# Nanobody substitutions against a Desulfuromonadales cytochrome c

The surface covered by the nanobody was a largely helical patch of cytochrome c from Desulfuromonadales, where acidic side chains lay among nonpolar ones. Structures and shifts in binding were all computed, and none was checked by experiment.

Target sequence: MNKSILFFSLFFLLAVQGQANEAPSLSLGKTLFESTELGSKGKSCQTCHSQGKGLDMIGDFNDEELKDIINACLRDALGGKLISVESQEMVALLAYVRKFQKR

Starting nanobody: QVQLQESGGGLVQAGGSLRLSCAASRSIAFINSLNWYRQPPGMQRELVATITRGGSTNYADSVKGRFTISRDRARNTVYLQMNSLKPEDTGVYYCNANWKPVGLDETFDYWGQGTQVTVSS

Backbone model:
Amino acid sequence: MNKSILFFSLFFLLAVQGQANEAPSLSLGKTLFESTELGSKGKSCQTCHSQGKGLDMIGDFNDEELKDIINACLRDALGGKLISVESQEMVALLAYVRKFQKR
Amino acid sequence: QVQLQESGGGLVQAGGSLRLSCAASRSIAFINSLNWYRQPPGMQRELVATITRGGSTNYADSVKGRFTISRDRARNTVYLQMNSLKPEDTGVYYCNANWKPVGLDETFDYWGQGTQVTVSS
């Protein structure tokens, strides 16, 4: 009985630690890009930018500029709140949006 | 959240020059057009000059050849060089950034607080 409880508790602790360290930024970025929960208008980034529509010129912007653009779209296009430019969420969105970059 | 702050206004004699600056608190590299408006005493606000993201400029007829709009991307700043000033140029000058997100029918405007320009005869 005590041995089984100890293994269950140890497994739970290891699983929590492993998940916190292993979250891929592209997977989170895709989830956020497709989410309709970021704003009040029932839209997502994908609603307007499906398959990267309108994103082919983002190579003209450095990362600081593109983060500001993402926040401008969050507020104005989605009716959402700004996210911190240093956050895991912003970093993930930036990485995912960069996948559509063309020269 | 983009904040625009004008500076460089003041009192100047007719025939003089002023350079207005508009500093942005965030990047404006994505903005479709950057504009200067003015509001003369007792009149409606009027467009004075436009610079597009691509660098094209447009001016009100009353200021053509005297005023020049420009931008410095590295400093996030828009300028209005005003030469050969006339008393008719008196008013509050406003910086404006206009942007249209892809996929929306709406446009959004960011406005500065304005700077007073007074041209005495």

Numbering runs sequentially along each chain, not by an antibody scheme. At the outset, the nanobody's CDR1 loop lay against target Phe61, Glu65, Asp68, Ile69 and Ala72, while CDR3 reached His49, Ala72, Cys73, Arg75, Asp76 and Ala77. Each round altered the incumbent, the best design so far. Substituted residues always belong to the nanobody, and their contact partners to the target.

## Round 1

In CDR3, Phe108 to Leu was paired with Tyr110 to Phe. Phe108 had rested against Asp76, and Tyr110 had hydrogen-bonded to Arg75 and Asp76. Set against the incumbent, the variant was a much weaker predicted binder. It had no reliable placement, and the loss could not be divided between the missing ring and the missing hydroxyl.

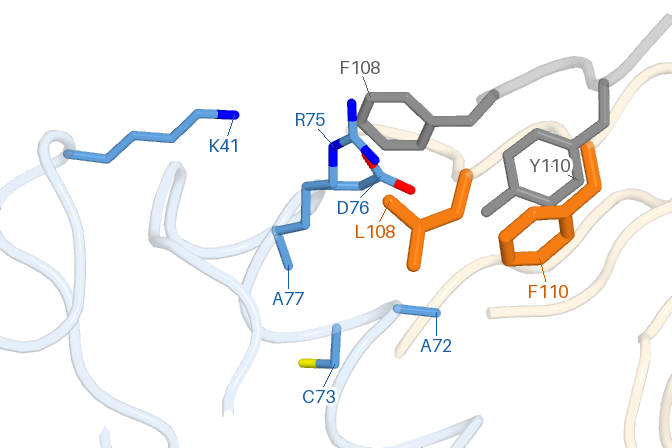
Tyr110 to Phe and Phe108 to Leu, with old side chains gray, new ones orange and target residues, including Arg75 and Asp76, blue. Throughout, dashed lines are the polar contacts of just the one model drawn; some don't hold up in repeat predictions, and the text doesn't count them.

## Round 2

Pro101 to Arg and Phe108 to Tyr were tried in CDR3, where the proline had no lasting contact and the phenylalanine met Asp76. The pair seemed unfavorable to predicted binding. Its position on the target was uncertain. Either a loop loosened without proline or a poorly accommodated hydroxyl could have been responsible.

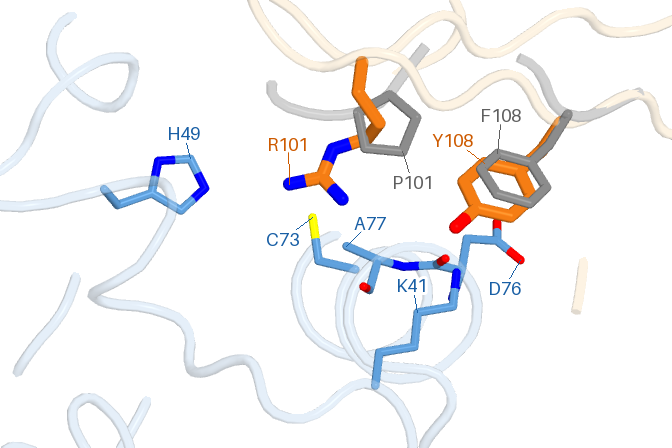
Pro101 to Arg and Phe108 to Tyr, overlaid on the earlier pose near target His49 and Asp76.

## Round 3

CDR1 received Ser27 to Tyr and Phe30 to Ile. Ser27 had touched Glu65 and Asp68, with a backbone hydrogen bond to the latter, while Phe30 lay on Ile69 and Ala72. Predicted affinity fell. No dependable pose emerged; tyrosine may have crowded the helix, or isoleucine covered too little of it.

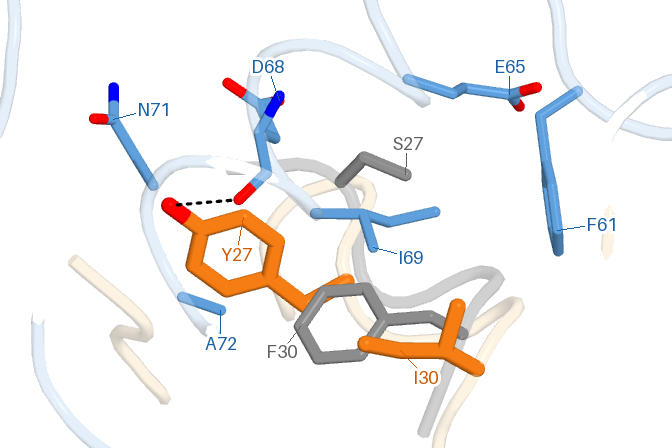
Ser27 to Tyr and Phe30 to Ile beside target Glu65, Asp68, Ile69 and Ala72.

## Round 4

Tyr110 to Ala removed the CDR3 side chain that hydrogen-bonded to Arg75 and Asp76. The variant was modelled as roughly equivalent to the incumbent in binding and was not kept. Alanine made no persistent contact, while nanobody Phe30 gained one with Phe61. The tyrosine's bonds appeared dispensable, perhaps because water could satisfy the same charged groups.

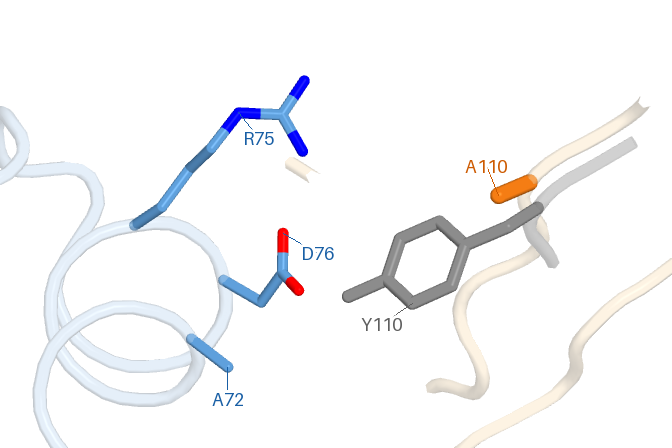
Tyr110 to Ala near target Arg75 and Asp76.

## Round 5

Arg53 to Trp in CDR2 accompanied Pro101 to Gly in CDR3. Neither original residue touched the target consistently. Together they appeared highly unfavorable to computed binding. The variant could not be placed with confidence, and direct contacts offered no explanation, although glycine may have made CDR3 too flexible.

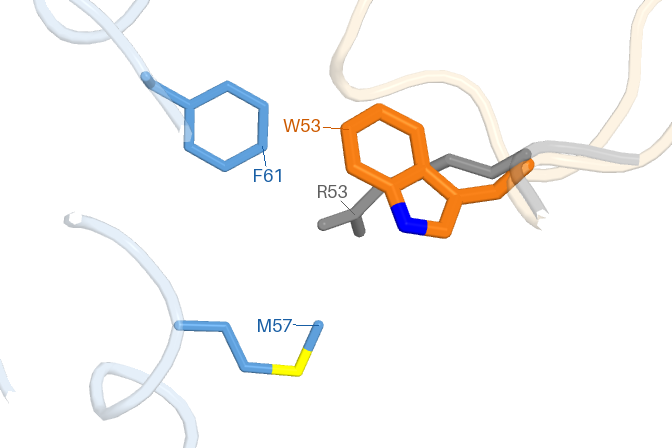
Arg53 to Trp, superposed on the earlier pose near target Met57 and Phe61.

## Round 6

Phe108 to Leu was tested alone, replacing the ring against Asp76. Predicted affinity dropped sharply. No trustworthy pose remained, so this substitution was sufficient to account for round 1. Leucine is also hydrophobic, which suggested that the flat ring itself mattered, for packing or for supporting CDR3.

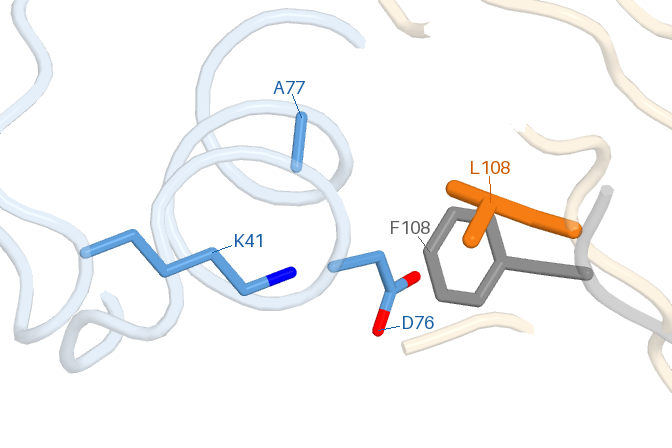
Phe108 to Leu beside target Lys41, Asp76 and Ala77.

## Round 7

Pro101 to Lys and Glu106 to Gln made CDR3 more positive. Pro101 had no regular partner, and Glu106 only grazed Lys41. Compared with the incumbent, this was a far weaker binder in the model. Its placement was unresolved. All three variants lacking Pro101 had fared poorly, consistent with a loop-shaping role, but each carried a second substitution.

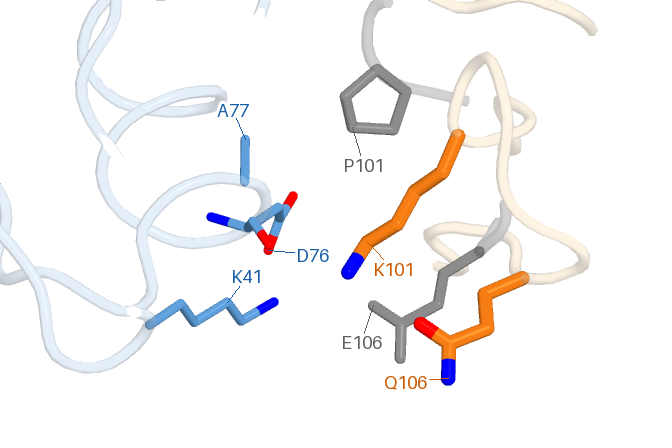
Pro101 to Lys and Glu106 to Gln, overlaid on the earlier pose near target Lys41 and Asp76.

## Round 8

Phe30 to Ile in CDR1 was combined with Gly103 to Ser in CDR3. Phe30 had covered Ile69 and Ala72, and Gly103 had brushed Cys48. The combination seemed detrimental to predicted binding. Without a credible pose, reduced nonpolar coverage could not be distinguished from a restricted CDR3 turn.

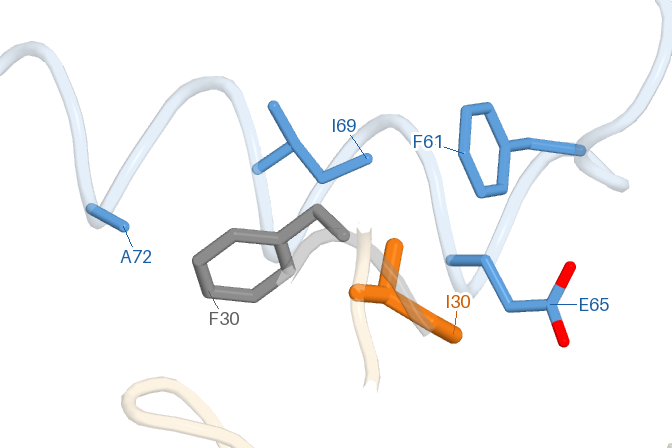
Phe30 to Ile beside target Phe61, Ile69 and Ala72.

## Round 9

Ile31 to Phe changed a CDR1 residue with no sustained target contact. Predicted affinity rose, and the variant became the incumbent. Phe31 also stayed clear of the target, but nanobody Ser27 gained another hydrogen bond to Asp68, and Phe30 reached Phe61. The benefit was probably indirect, with the larger ring adjusting how CDR1 sat.

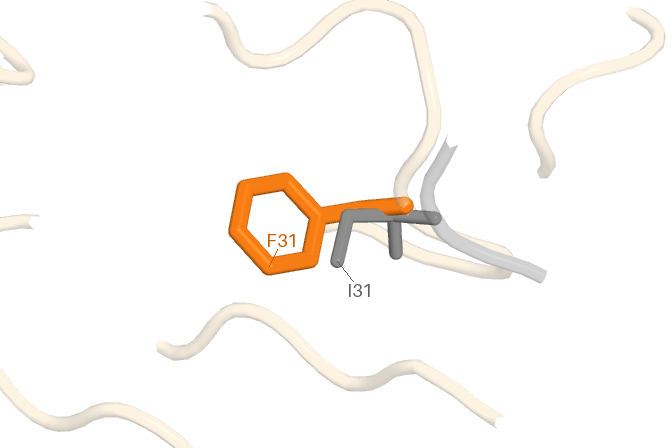
Ile31 to Phe, with no target residue near enough to draw.

## Round 10

Phe30 to Ile in CDR1 was joined by Glu106 to Leu in CDR3. Phe30 now spanned Phe61, Asp68, Ile69 and Ala72, while Glu106 lightly touched Lys41. The variant was a much weaker predicted binder than the incumbent. It found no convincing pose. Ile30 had now featured in three losses, suggesting that the patch preferred an aromatic ring, though it was never tested alone.

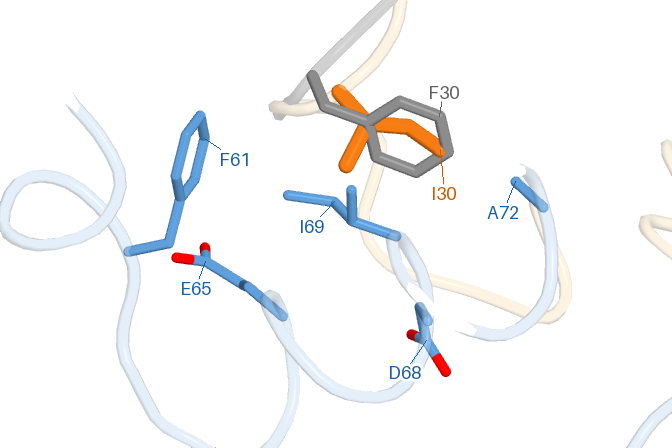
Phe30 to Ile, superposed on the earlier pose near target Phe61, Asp68, Ile69 and Ala72.

## Round 11

Arg26 to Ser and Phe30 to Trp were introduced in CDR1. Arg26 had packed against Asp68 in a salt bridge, and Phe30 had covered Phe61, Asp68, Ile69 and Ala72. The pair seemed favorable to predicted binding, and both were carried forward.

Trp30 kept the same partners, while Ser26 only skimmed Asp68. Nanobody Ser27 stopped packing against Asp68, and Ala29 against Phe61. The broader indole may have covered the patch better, or serine may have relieved crowding; neither was isolated.

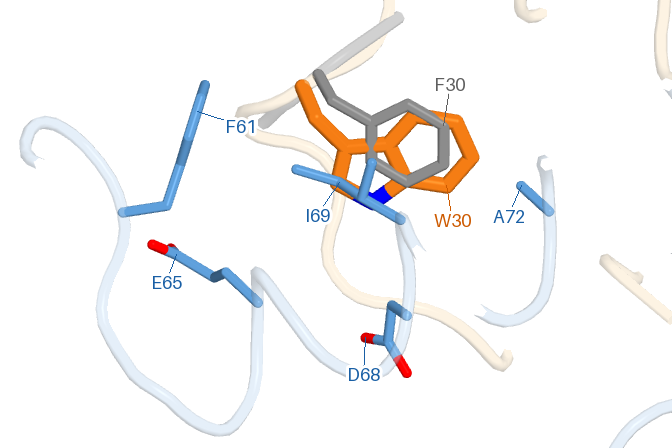
Phe30 to Trp beside target Phe61, Asp68, Ile69 and Ala72.

## Round 12

Ala29 to Gly removed a CDR1 methyl group in marginal contact with Phe61 and Glu65. Computed affinity went down. Glycine still grazed Glu65, and nanobody Arg53 gained contact with Phe61, but hydrogen bonds from framework Arg73 to the Asp60 backbone and from Trp99 to Asp76 disappeared. A looser CDR1 may have let the whole nanobody shift.

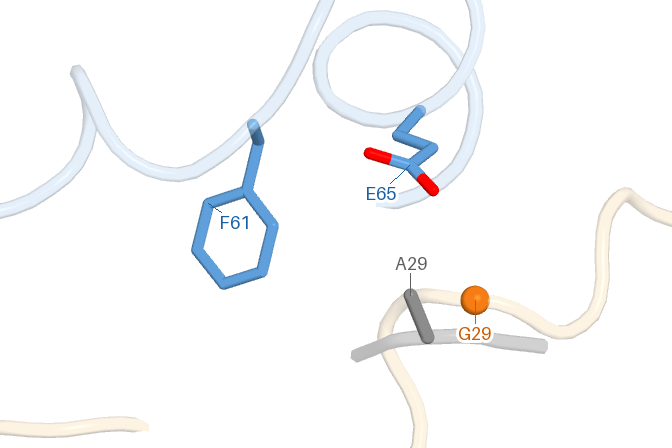
Ala29 to Gly near target Phe61 and Glu65.

## Round 13

Trp30 to Phe in CDR1 was paired with Leu104 to Lys in CDR3. Trp30 had covered Phe61, Asp68, Ile69 and Ala72, and Leu104 had leaned on Ala77. Against the incumbent, the variant was predicted to bind far more weakly. Its pose was unreliable. Because earlier incumbents had tolerated Phe30, the new charge at a nonpolar contact was the likelier, though unproven, cause.

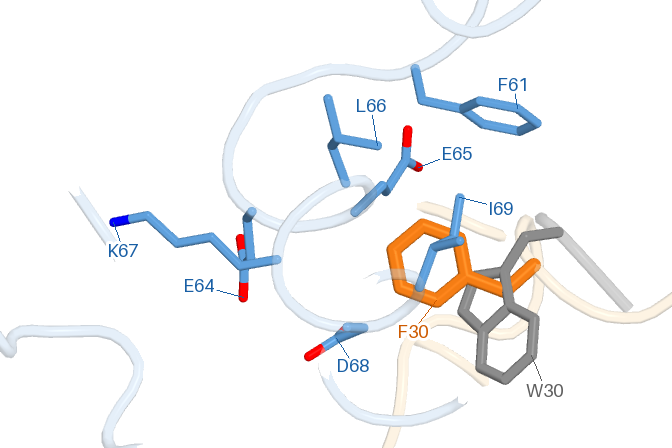
Trp30 to Phe, overlaid on the earlier pose near target Phe61, Glu65, Asp68 and Ile69.

## Round 14

Phe108 to Trp enlarged the CDR3 ring lying against Asp76. It appeared unfavorable to modelled binding. Tryptophan retained that contact, but nanobody Trp99 lost its hydrogen bond to the same aspartate. Alongside the leucine and tyrosine variants, this suggested a site closely fitted to phenylalanine.

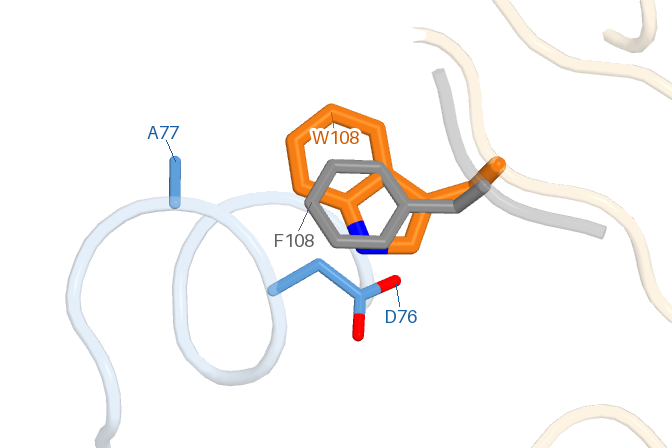
Phe108 to Trp beside target Asp76 and Ala77.

## Round 15

Arg53 to Leu in CDR2 came with Val102 to Phe in CDR3. Arg53 had no stable partner, whereas Val102 touched His49 and Gly54. Predicted affinity declined.

Leu53 stayed off the target, and Phe102 moved to Met57, Ile58, Phe61 and Ile69. Nanobody Ser26 and Ser27 gained hydrogen bonds to Asp68 and Glu65, respectively, but Ser27 lost its bonds to Asp68, and framework Arg73 its bond to Asp60. The ring may have reached new hydrophobic surface by displacing other contacts, although Leu53 could not be excluded.

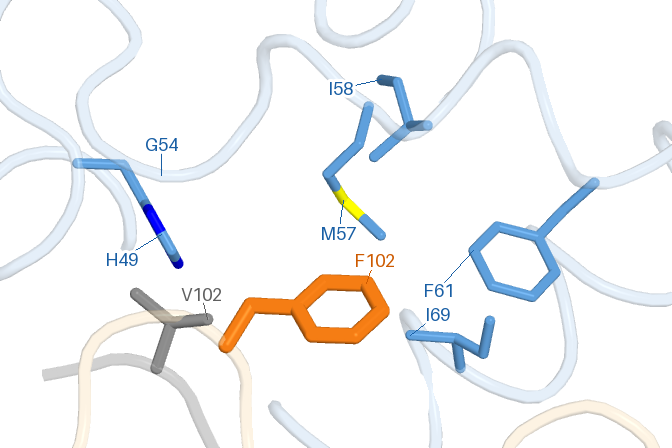
Val102 to Phe among target His49, Gly54, Met57, Ile58, Phe61 and Ile69.

## Round 16

Tyr110 to Asn replaced a CDR3 residue that by now hydrogen-bonded only to Asp76. The variant was a stronger predicted binder than the incumbent and succeeded it. Asn110 made no lasting contact, but nanobody Ser26 gained a hydrogen bond to Asp68. As with alanine, the tyrosine seemed expendable. Contacts at this position did not explain why asparagine helped where alanine, in an earlier background, had not.

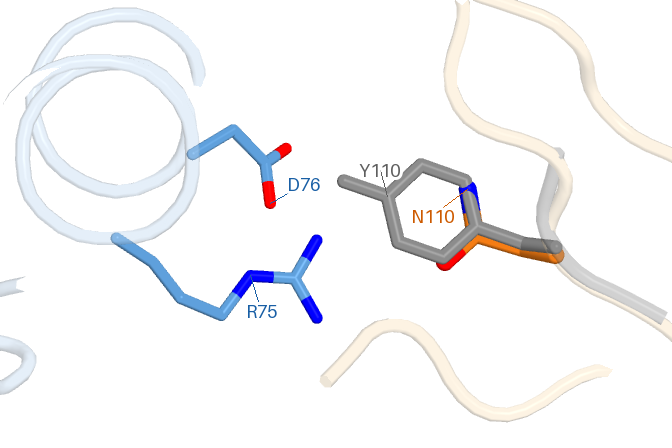
Tyr110 to Asn near target Arg75 and Asp76.

## Round 17

Leu104 to Arg replaced the CDR3 side chain resting on Ala77. It seemed strongly unfavorable to predicted binding. No secure placement was found. Echoing the lysine variant, this suggested that a positive charge suited the spot poorly, whether through lost nonpolar packing or repulsion from nearby target Lys41 and Lys43.

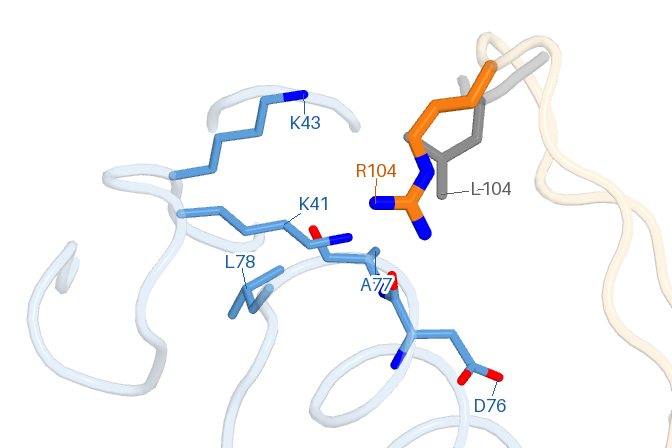
Leu104 to Arg, superposed on the earlier pose near target Lys41, Lys43 and Ala77.

## Round 18

Trp99 to Leu removed the CDR3 indole that lay on Ala72 and Cys73 and hydrogen-bonded to Asp76. Computed affinity fell steeply. The variant had no well-defined pose, plausibly because leucine offers neither a broad ring nor a side-chain hydrogen-bond donor.

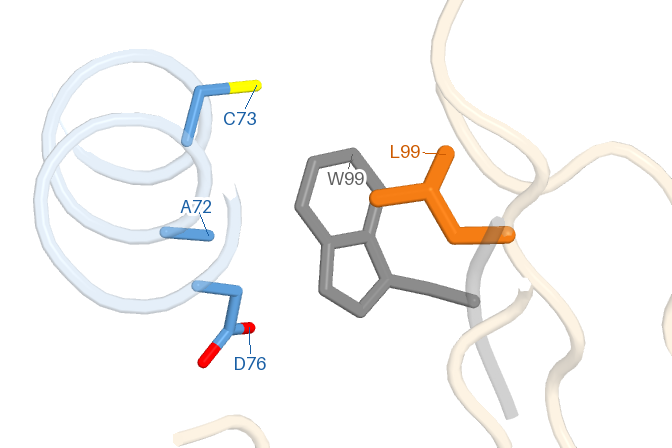
Trp99 to Leu beside target Ala72, Cys73 and Asp76.

## The final design

The best design came from round 16 and carried Arg26 to Ser, Phe30 to Trp, Ile31 to Phe and Tyr110 to Asn. It was predicted to bind far better than the starting nanobody, with moderate confidence in the modelled interface.

Final nanobody: QVQLQESGGGLVQAGGSLRLSCAASSSIAWFNSLNWYRQPPGMQRELVATITRGGSTNYADSVKGRFTISRDRARNTVYLQMNSLKPEDTGVYYCNANWKPVGLDETFDNWGQGTQVTVSS

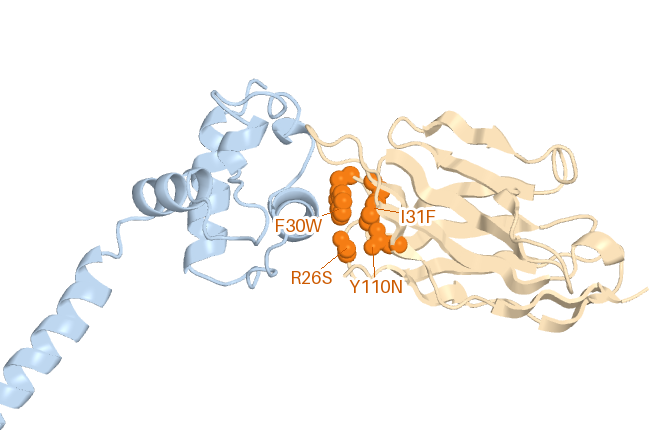
The whole final complex, with the target pale blue, the nanobody pale orange and side chains differing from the start as orange spheres.

## What the target wanted

The predictions favored aromatic side chains at three nanobody positions: tryptophan at 30 over target Phe61, Asp68, Ile69 and Ala72; tryptophan at 99 on Ala72 and Cys73, bonded to Asp76; and phenylalanine at 108 against Asp76. Beside them, nonpolar Val102 met His49 and Gly54, and Leu104 met Ala77.

Polar contacts completed the modelled interface. Nanobody Ser26 and Ser27 hydrogen-bonded to Asp68, framework Arg73 engaged Glu65 and the Asp60 backbone, and Gln1 bonded to Arg75. Phe31 and Asn110 were favored without steady contacts of their own.

The predictions argued against leucine at 99 or 108, a larger ring at 108, positive charge at 104 and glycine at 29. Ile30, Phe102 and replacements of Pro101 also looked best avoided, though they were tested only alongside other substitutions.